A binder for this GNAT family acetyltransferase from Enterococcus has to cover a chemically mixed surface. Clustered glutamates lie beside aromatic and aliphatic patches, and stretches of exposed backbone offer hydrogen bonds. Covering nonpolar surface is generally favorable, but stripping water from a charged group is costly unless the binder supplies a partner for it.

The target sequence is: MIKQGTFYKLEQTFPEESAYTYYGLYRKEQTIQAYIVGYCFDGETLEATIVAPNVGPFFEELVQELEKQAALWGMKEVFLVMDDKQSVGLNYFNRQGIVPAFSEQYLVFQRETYSQALAKLTLLRPQVADLDSLARLLEGTPLPEDLQRTLIYKENNQLLATLRLDHFENEWGIYGFVVTKTQRGRGLGRQVLQSALRMILENSASATIFLEVETENQAALHLYQTEGFQVRNQYNYYQIL

The starting minibinder, with 66 residues and three helices, is: MSESLTASGKGLSAKARVRRDRFRRFRRGFYYDSYKKLSELYKKNPEKTLAELLKEARKKYGRFFF

The predicted pose of the binder on its target:
Amino acid sequence: MIKQGTFYKLEQTFPEESAYTYYGLYRKEQTIQAYIVGYCFDGETLEATIVAPNVGPFFEELVQELEKQAALWGMKEVFLVMDDKQSVGLNYFNRQGIVPAFSEQYLVFQRETYSQALAKLTLLRPQVADLDSLARLLEGTPLPEDLQRTLIYKENNQLLATLRLDHFENEWGIYGFVVTKTQRGRGLGRQVLQSALRMILENSASATIFLEVETENQAALHLYQTEGFQVRNQYNYYQIL
Amino acid sequence: MSESLTASGKGLSAKARVRRDRFRRFRRGFYYDSYKKLSELYKKNPEKTLAELLKEARKKYGRFFF
């Protein structure tokens, strides 16, 4: 039996919202050994990560405690999110015969390989009249604060694509990139991506441009890798509940 | 029908997906900074509960401290 310290339970910290952040501390001898953050976006699915420089000996205990606590909170699914460079998590799940339920890759644009000819589609800010179409394309209502970062592409007054460009510090992130399926085979995604890259590069000469894609989305990965993006990290989502 | 070209979070609403986008950037090491800051607060106040430490951290580092 391992005497590793005292677990504090994860707790709900933002009760006024439909999404909750949950925390856990693993403490021993008046020091914090590990820090666990979980986020529940829909009341049923918890995504969690373990932050601990020296958690190796305690990893299994932390995972088991997270599973127990999430079950007490009525979570239907719990994913532990692991950087594929973390050997302790890989070893634990390999011993269990567990593979990731899904994975996401973080890709970064390589400015030094930038080609000259980027598409010049006109990307517009959404107007009030566009909001219903945008919500249908996104399959949900966007937050007002995100509309300020949203761009749309229209042809013949029909909304065909959208994406969000989030700028924070020295980075630009591409999020919520969606194209209507009725335009499949035209290269519309590539043209919209190139037009967005053009806008970012005109605004920020030195900023990092990044995006994230599920590994199963091979068409998108092919698009990004042929458009100057390179995989930097993979995050594996291990289902523990 | 639409085709998503970026990670979207399986089965989530549009609101939840945007919140997930913010959470995902933290996995790239941002939580380690929060770990250090929380550990420093704990050293100064080792009798405090997790809830008390988080409340203090949010006063000092911002409402959205994780």
């Amino acid at each position: 039996m391992i005497k590793q310290g005292t677990f504090y339970k994860l707790e709900q910290t933002f009760p006024e919202e439909s999404a909750y952040t949950y925390y856990g501390l693993y403490r021993k001898e008046q020091t914090i050994q590990a820090y666990i953050v979980g986020y529940c976006f829909d009341g049923e699915t918890l995504e969690a990560t373990i932050v601990a420089p020296n958690v190796g000996p305690f990893f299994e205990e932390l995972v088991q405690e997270l599973e127990k606590q999430a079950a007490l909170w009525g979570m239907k699914e719990v994913f532990l999110v692991m950087d594929d460079k973390q050997s302790v998590g890989l070893n634990y799940f390999n011993r269990q015969g567990i593979v990731p339920a899904f994975s996401e890759q973080y890709l970064v644009f390589q400015r030094e390989t930038y080609s000259q000819a980027l598409a010049k589609l006109t990307l517009l800010r959404p107007q009030v009249a566009d909001l219903d179409s945008l919500a249908r394309l996104l399959e949900g209502t966007p937050l007002p604060e995100d509309l300020q970062r949203t761009l749309i592409y229209k042809e013949n007054n029909q909304l065909l694509a959208t994406l969000r460009l989030d700028h924070f510090e020295n980075e630009w992130g591409i999020y919520g990139f969606v194209v209507t399926k009725t335009q499949r085979g035209r290269g519309l995604g590539r043209q919209v991506l190139q037009s967005a890259l053009r806008m970012i590069l005109e605004n920020s000469a030195s900023a990092t441009i990044f995006l994230e894609v599920e590994t199963e989305n091979q068409a998108a990965l092919h698009l990004y890798q042929t458009e100057g993006f390179q995989v930097r990290n993979q995050y594996n989502y291990y289902q523990i509940l | 029908m639409s085709e998503s070209l970026t990670a979207s979070g399986k089965g989530l609403s549009a609101k939840a997906r945007v919140r997930r986008d913010r959470f995902r950037r933290f996995r790239r090491g941002f939580y380690y900074d929060s770990y250090k800051k929380l550990s420093e607060l704990y050293k100064k106040n080792p009798e405090k509960t997790l809830a008390e430490l988080l409340k203090e951290a949010r006063k000092k580092y911002g409402r959205f401290f994780f």

Every structure and effect described here comes from a computed prediction of how the two proteins meet, not from measurement. Each mutant is built on the running best, initially the starting design, and compared with it.

Y32L+Y35F leaves the modelled interaction about the same. In helix 2, leucine keeps the old tyrosine's contact with target P53 but loses V51. Binder F35 gives up a hydrogen bond to the backbone of target I32 while adding contacts with Q33, V51 and A52. The gains and losses may cancel, and neither edit is kept.

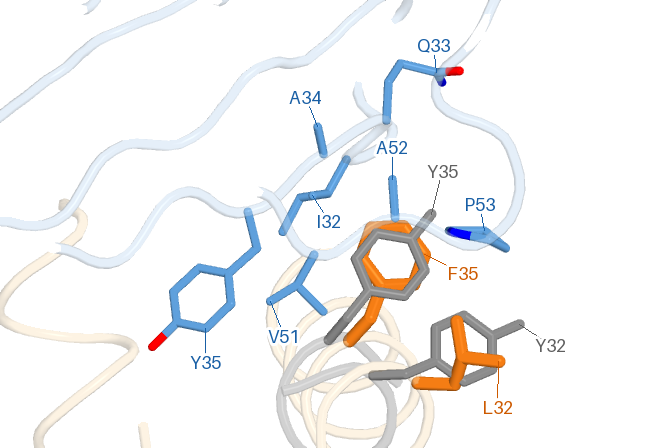
Y32L+Y35F beside target I32, Y35, V51 and P53, with the old binder laid onto the new pose, old side chains gray, new ones orange and target residues blue. Dashes in these pictures mark polar contacts in a single prediction; only those that persist from model to model count as bonds in the text.

With F23I+L50F, the modelled interaction again holds level. In helix 1, isoleucine retains target Y39 and F41 but cannot match the ring's reach to V37, G38 and E47. In helix 3, F50 adds target Y35 to the existing Y23 and L25 contacts, possibly compensating. The running best stays.

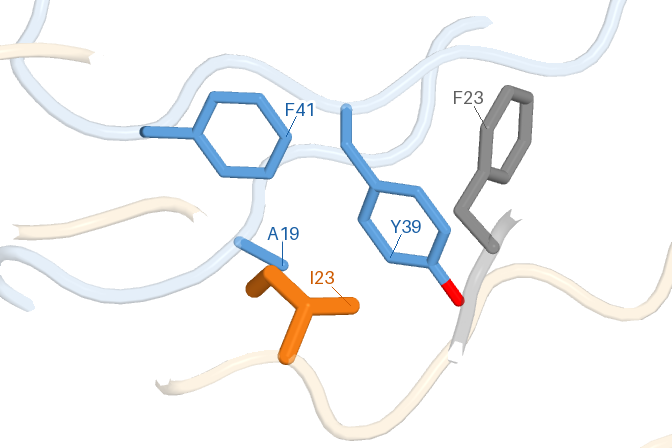
F23I near target A19, Y39 and F41, with the old binder laid onto the new pose.

F23H+R28W makes little difference to the modelled interaction and is set aside. The binder shifts, and H23 lies against target F14 and Y39. Further along helix 1, tryptophan trades arginine's contact with target Y106 and salt bridge to E171 for T49 and V81, while keeping Y235. Different contacts can evidently give a similar prediction.

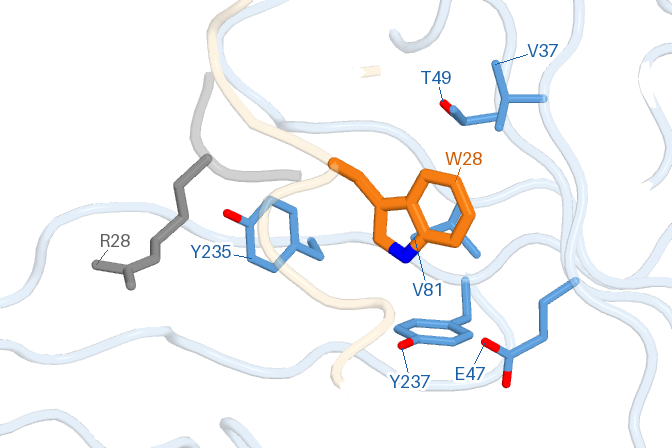
R28W near target T49, V81 and Y235, with the old binder laid onto the new pose.

Y31N+Y35F makes the modelled interaction much stronger, and this mutant becomes the running best. In the loop after helix 1, Y31 rested on target V37, T49 and V51, whereas asparagine only grazes target Y35 and V51. Binder F30 now reaches target Y35 and V37, binder R27 reaches T49, and F35 again trades its hydrogen bond for wider packing. Shrinking residue 31 may let its neighbors settle in. Y35F brought no gain alongside Y32L, which points toward Y31N or the combination, although neither edit is tested alone.

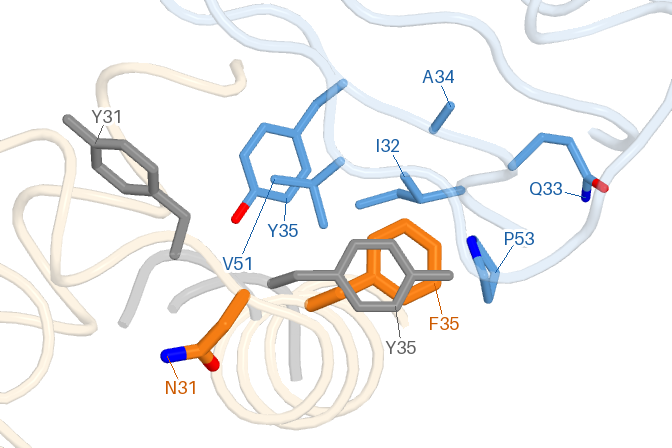
Y31N+Y35F beside target I32, Y35, V51 and P53, with the old binder laid onto the new pose.

After A7H+R28F, the modelled interaction is far weaker, and the binder cannot be placed reliably. In the running best, loop residue A7 fits against target E104, E212 and V213 and pairs its backbone with E212. Binder R28 lies on target Y106, F210 and Y235 and now forms its salt bridge with E212. Crowding at position 7 or lost charge at 28 could be responsible.

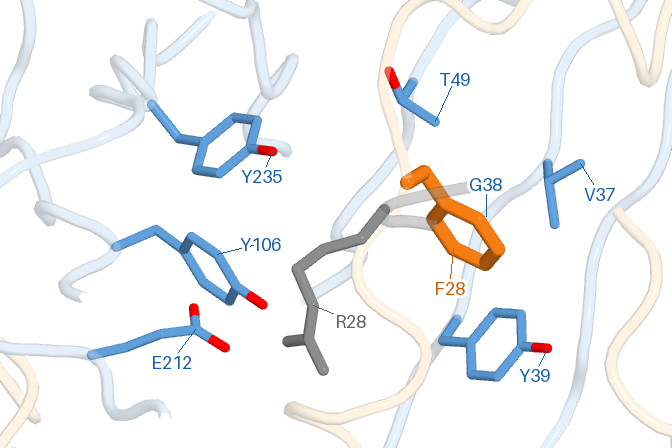
R28F with target Y39, Y106, E212 and Y235.

M1Q has no appreciable effect on the modelled interaction and is not kept. At the binder's N-terminus, both residues touch target K181 and form a backbone hydrogen bond with it, so the side chain's identity seems to matter little.

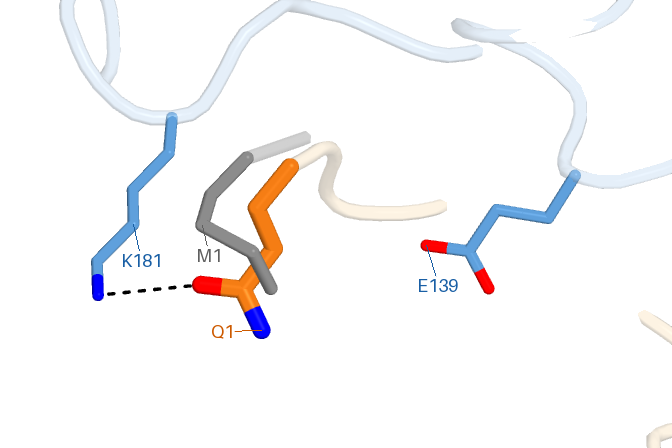
M1Q beside target E139 and K181.

K15G+D21H weakens the modelled interaction sharply, leaving no dependable pose. The edits remove two helix 1 side chains: K15, which rests on target L143, and D21, which pairs with target R164 and touches Y175. Histidine lacks aspartate's negative charge, and glycine tends to destabilize helices, so either edit could do the harm.

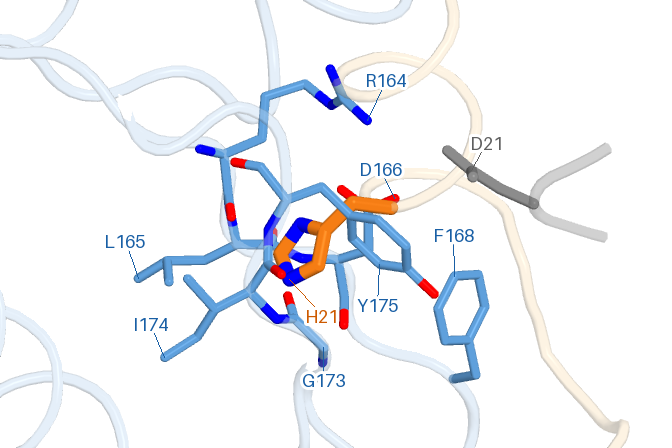
D21H near target R164, F168 and Y175, with the mutant laid onto the earlier design's pose.

With E3L+L12R, the modelled interaction gets weaker. Both edits lie in the N-terminal loop. Residue 3 keeps its backbone bond to target V179, while residue 12 leaves target F41 for F79, F102, Y237 and a salt bridge with E47. Binder K15 and A16 also lose their contacts with target L143 and F41, respectively. The new charge pair may not repay that disturbance.

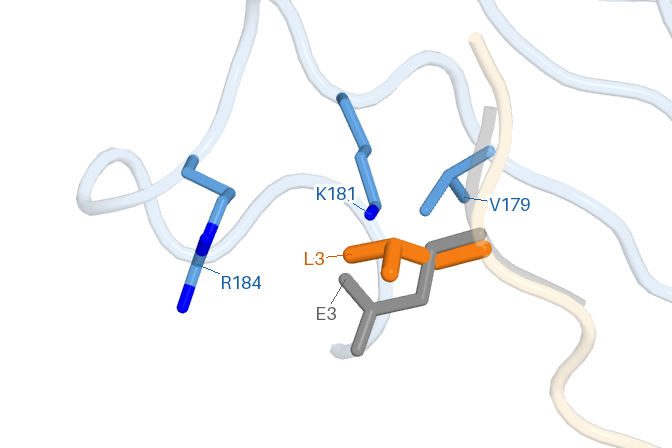
E3L beside target V179, K181 and R184.

R28L+L50K gives a much weaker modelled interaction, with no trustworthy placement of the binder. Leucine cannot reproduce R28's salt bridge to target E212, and lysine brings a charge to where L50 lay against target Y23 and Y35. Both changes are plausibly costly, but their shares cannot be separated.

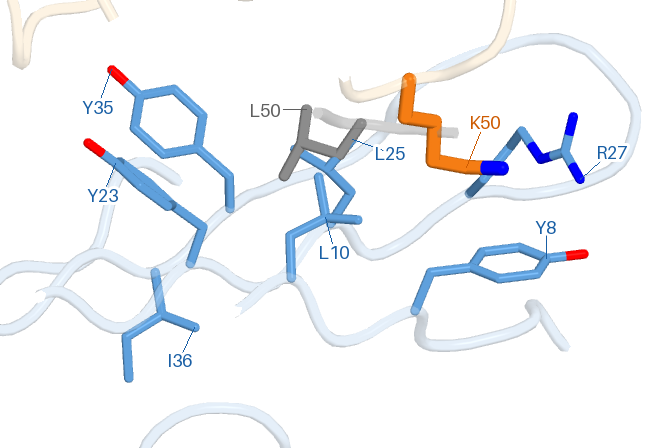
L50K among target Y23, L25, R27 and Y35.

R28M also weakens the modelled interaction greatly. Methionine merely brushes target Y235, losing the packing on Y106 and F210 and the bridge to E212. This single edit shows that the running best depends on R28, probably for both its reach and its charge. Tryptophan was tolerated earlier, but with a second edit, another background and a shifted pose that offered it other contacts.

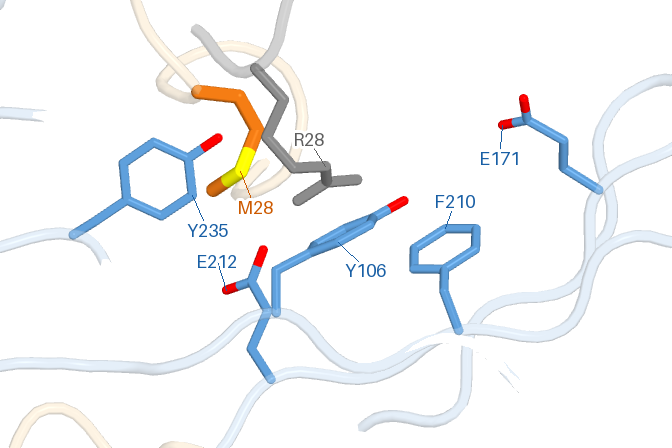
R28M with target Y106, F210, E212 and Y235.

R20M yields a weaker modelled interaction. From helix 1, arginine forms salt bridges with target E47 and E104, hydrogen-bonds to Y237 and touches F41. Methionine only rests against Y237. This acidic patch appears to need a positive, hydrogen-bonding tip that a neutral chain cannot supply.

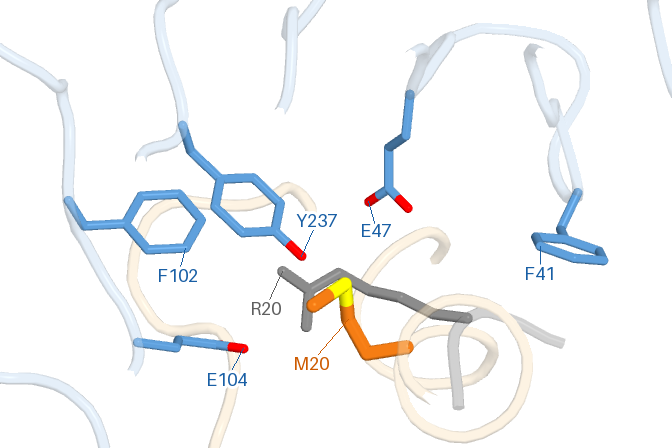
R20M among target F41, E47, E104 and Y237.

With A16Y, the modelled interaction loses strength. Tyrosine in helix 1 touches the same target residues as alanine, F41 and D42. Elsewhere, binder R20 loses its hydrogen bond to target Y237 and binder R63 its bridge to E169, although other polar contacts form. The larger ring may disturb the fit, but the contacts offer no clear explanation.

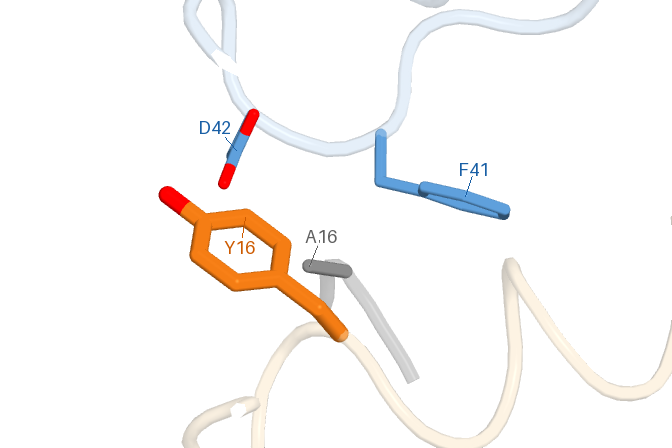
A16Y beside target F41 and D42.

Y32E+R63L strengthens the modelled interaction, and both edits are carried forward. Y32 touched target V51, A52, P53 and Q86 and hydrogen-bonded to the A52 backbone, while glutamate keeps only P53. In the C-terminal loop, L63 loses arginine's bridge to target E169 and finds no lasting partner. These losses do not explain the gain. It may arise elsewhere, as binder Y42 hydrogen-bonds to target R27, and binder A51 and F65 meet target Y23 and F168, respectively.

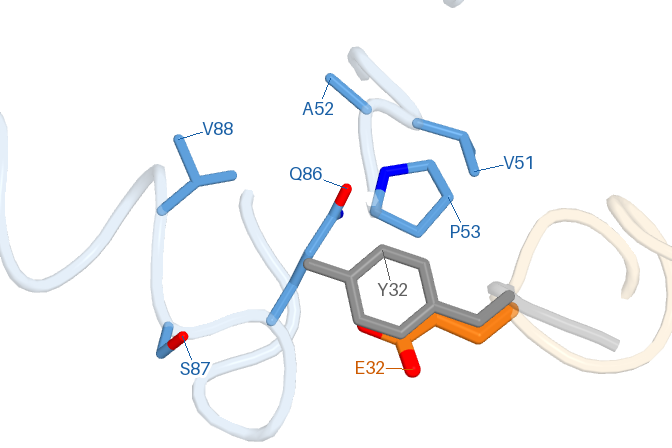
Y32E near target V51, A52, P53 and Q86.

F30L makes the modelled interaction stronger again and joins the running best. In the loop after helix 1, leucine preserves the ring's contacts with target Y35 and V37 and adds T49. Binder R27 also gains a salt bridge to target E47. A smaller, branched side chain may sit more comfortably on these strands.

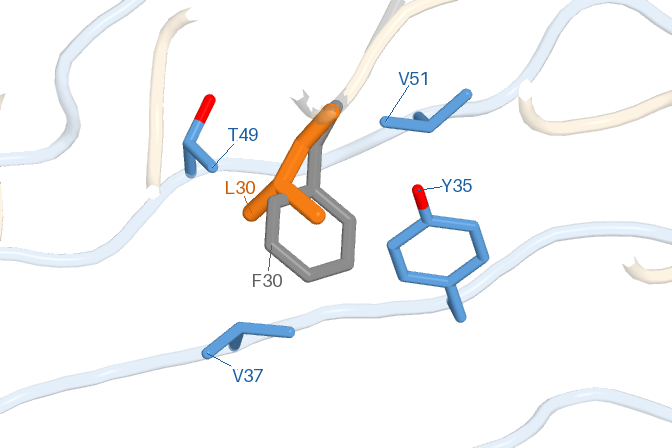
F30L against target Y35, V37, T49 and V51.

R19K leaves the modelled interaction essentially unchanged, so arginine stays. In helix 1, lysine retains target A19 and Y39 but loses both the packing and the backbone hydrogen bond with F41. Those contacts seem dispensable when a long, positive side chain remains.

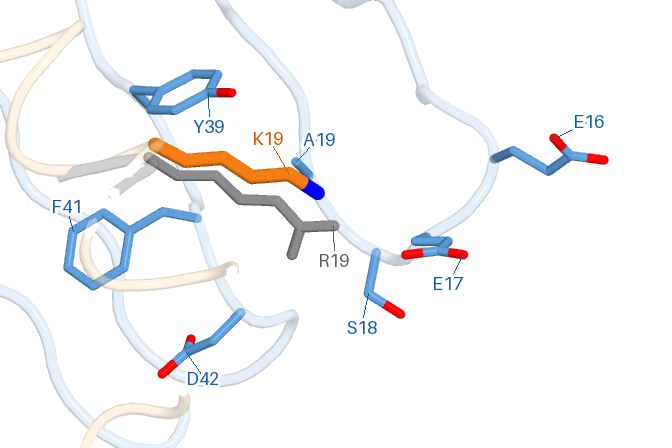
R19K near target E17, A19, Y39 and F41.

Under R27F+Y42F, the modelled interaction becomes far weaker. In helix 1, F27 still touches target T49 and V81 and adds Y235, but loses arginine's bridge to E47 and hydrogen bond to Y237. In helix 2, F42 keeps tyrosine's packing but loses the hydrogen bond to target R27. Since packing survives at both positions, the missing polar contacts are the likely cause, though neither edit is isolated.

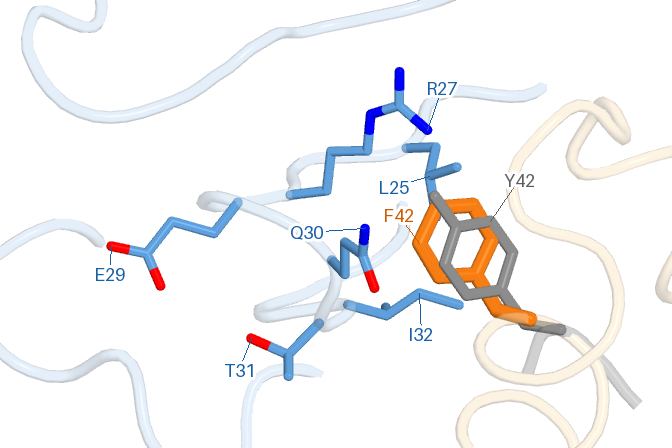
Y42F beside target R27, Q30, T31 and I32.

R25M+E32W weakens the modelled interaction. In helix 1, methionine adds target Y175 and F210 to arginine's contact with F168, while tryptophan in helix 2 adds target A52 to P53. Binder R27, however, loses its bridge to target E47. Extra packing at the edited positions may be outweighed by changes elsewhere.

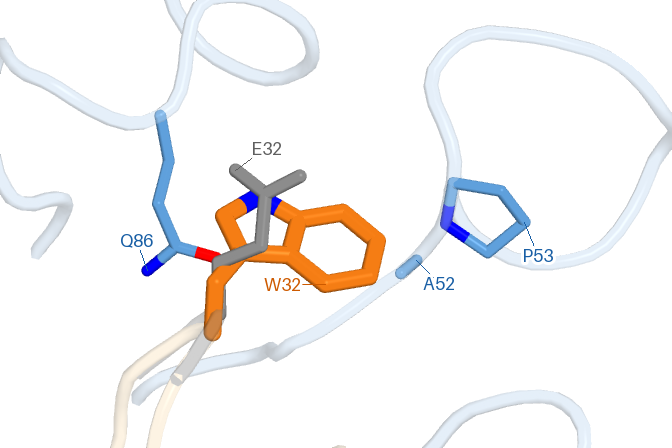
E32W beside target A52, P53 and Q86.

The best design overall carries F30L+Y31N+Y32E+Y35F+R63L, and its modelled interaction is much stronger than that of the start. Its sequence is: MSESLTASGKGLSAKARVRRDRFRRFRRGLNEDSFKKLSELYKKNPEKTLAELLKEARKKYGLFFF

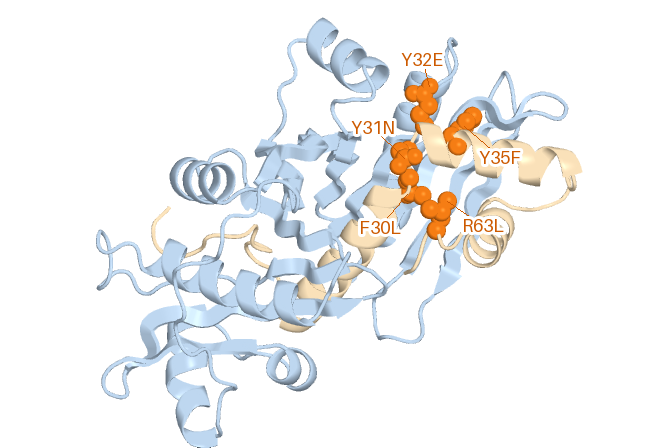
The final complex, with the target pale blue, the binder pale orange and the side chains that differ from the start shown as orange spheres.

The predictions favor a binder whose first helix answers the target's charges. Arginines at binder positions 20 and 28 have the clearest support, the first facing target E47 and E104, the second facing E212 and nearby aromatic rings. Binder D21, R27 and Y42 also appear to supply useful polar contacts, though the evidence comes from paired edits. Binder R24 pairs with target E104 and E212 but is never varied. The N-terminal loop lies along the target's backbone, with a small alanine at position 7.

Against the target's nonpolar strands, the favored arrangement is leucine at binder position 30, a small polar residue at 31, phenylalanine at 35 and a hydrophobic residue at 50. Positions 1 and 19 tolerate the substitutions tried. The predictions argue against replacing the central charged residues with merely hydrophobic ones, or adding bulk at position 16, and they favor new contacts only when the rest of the interface can accommodate them.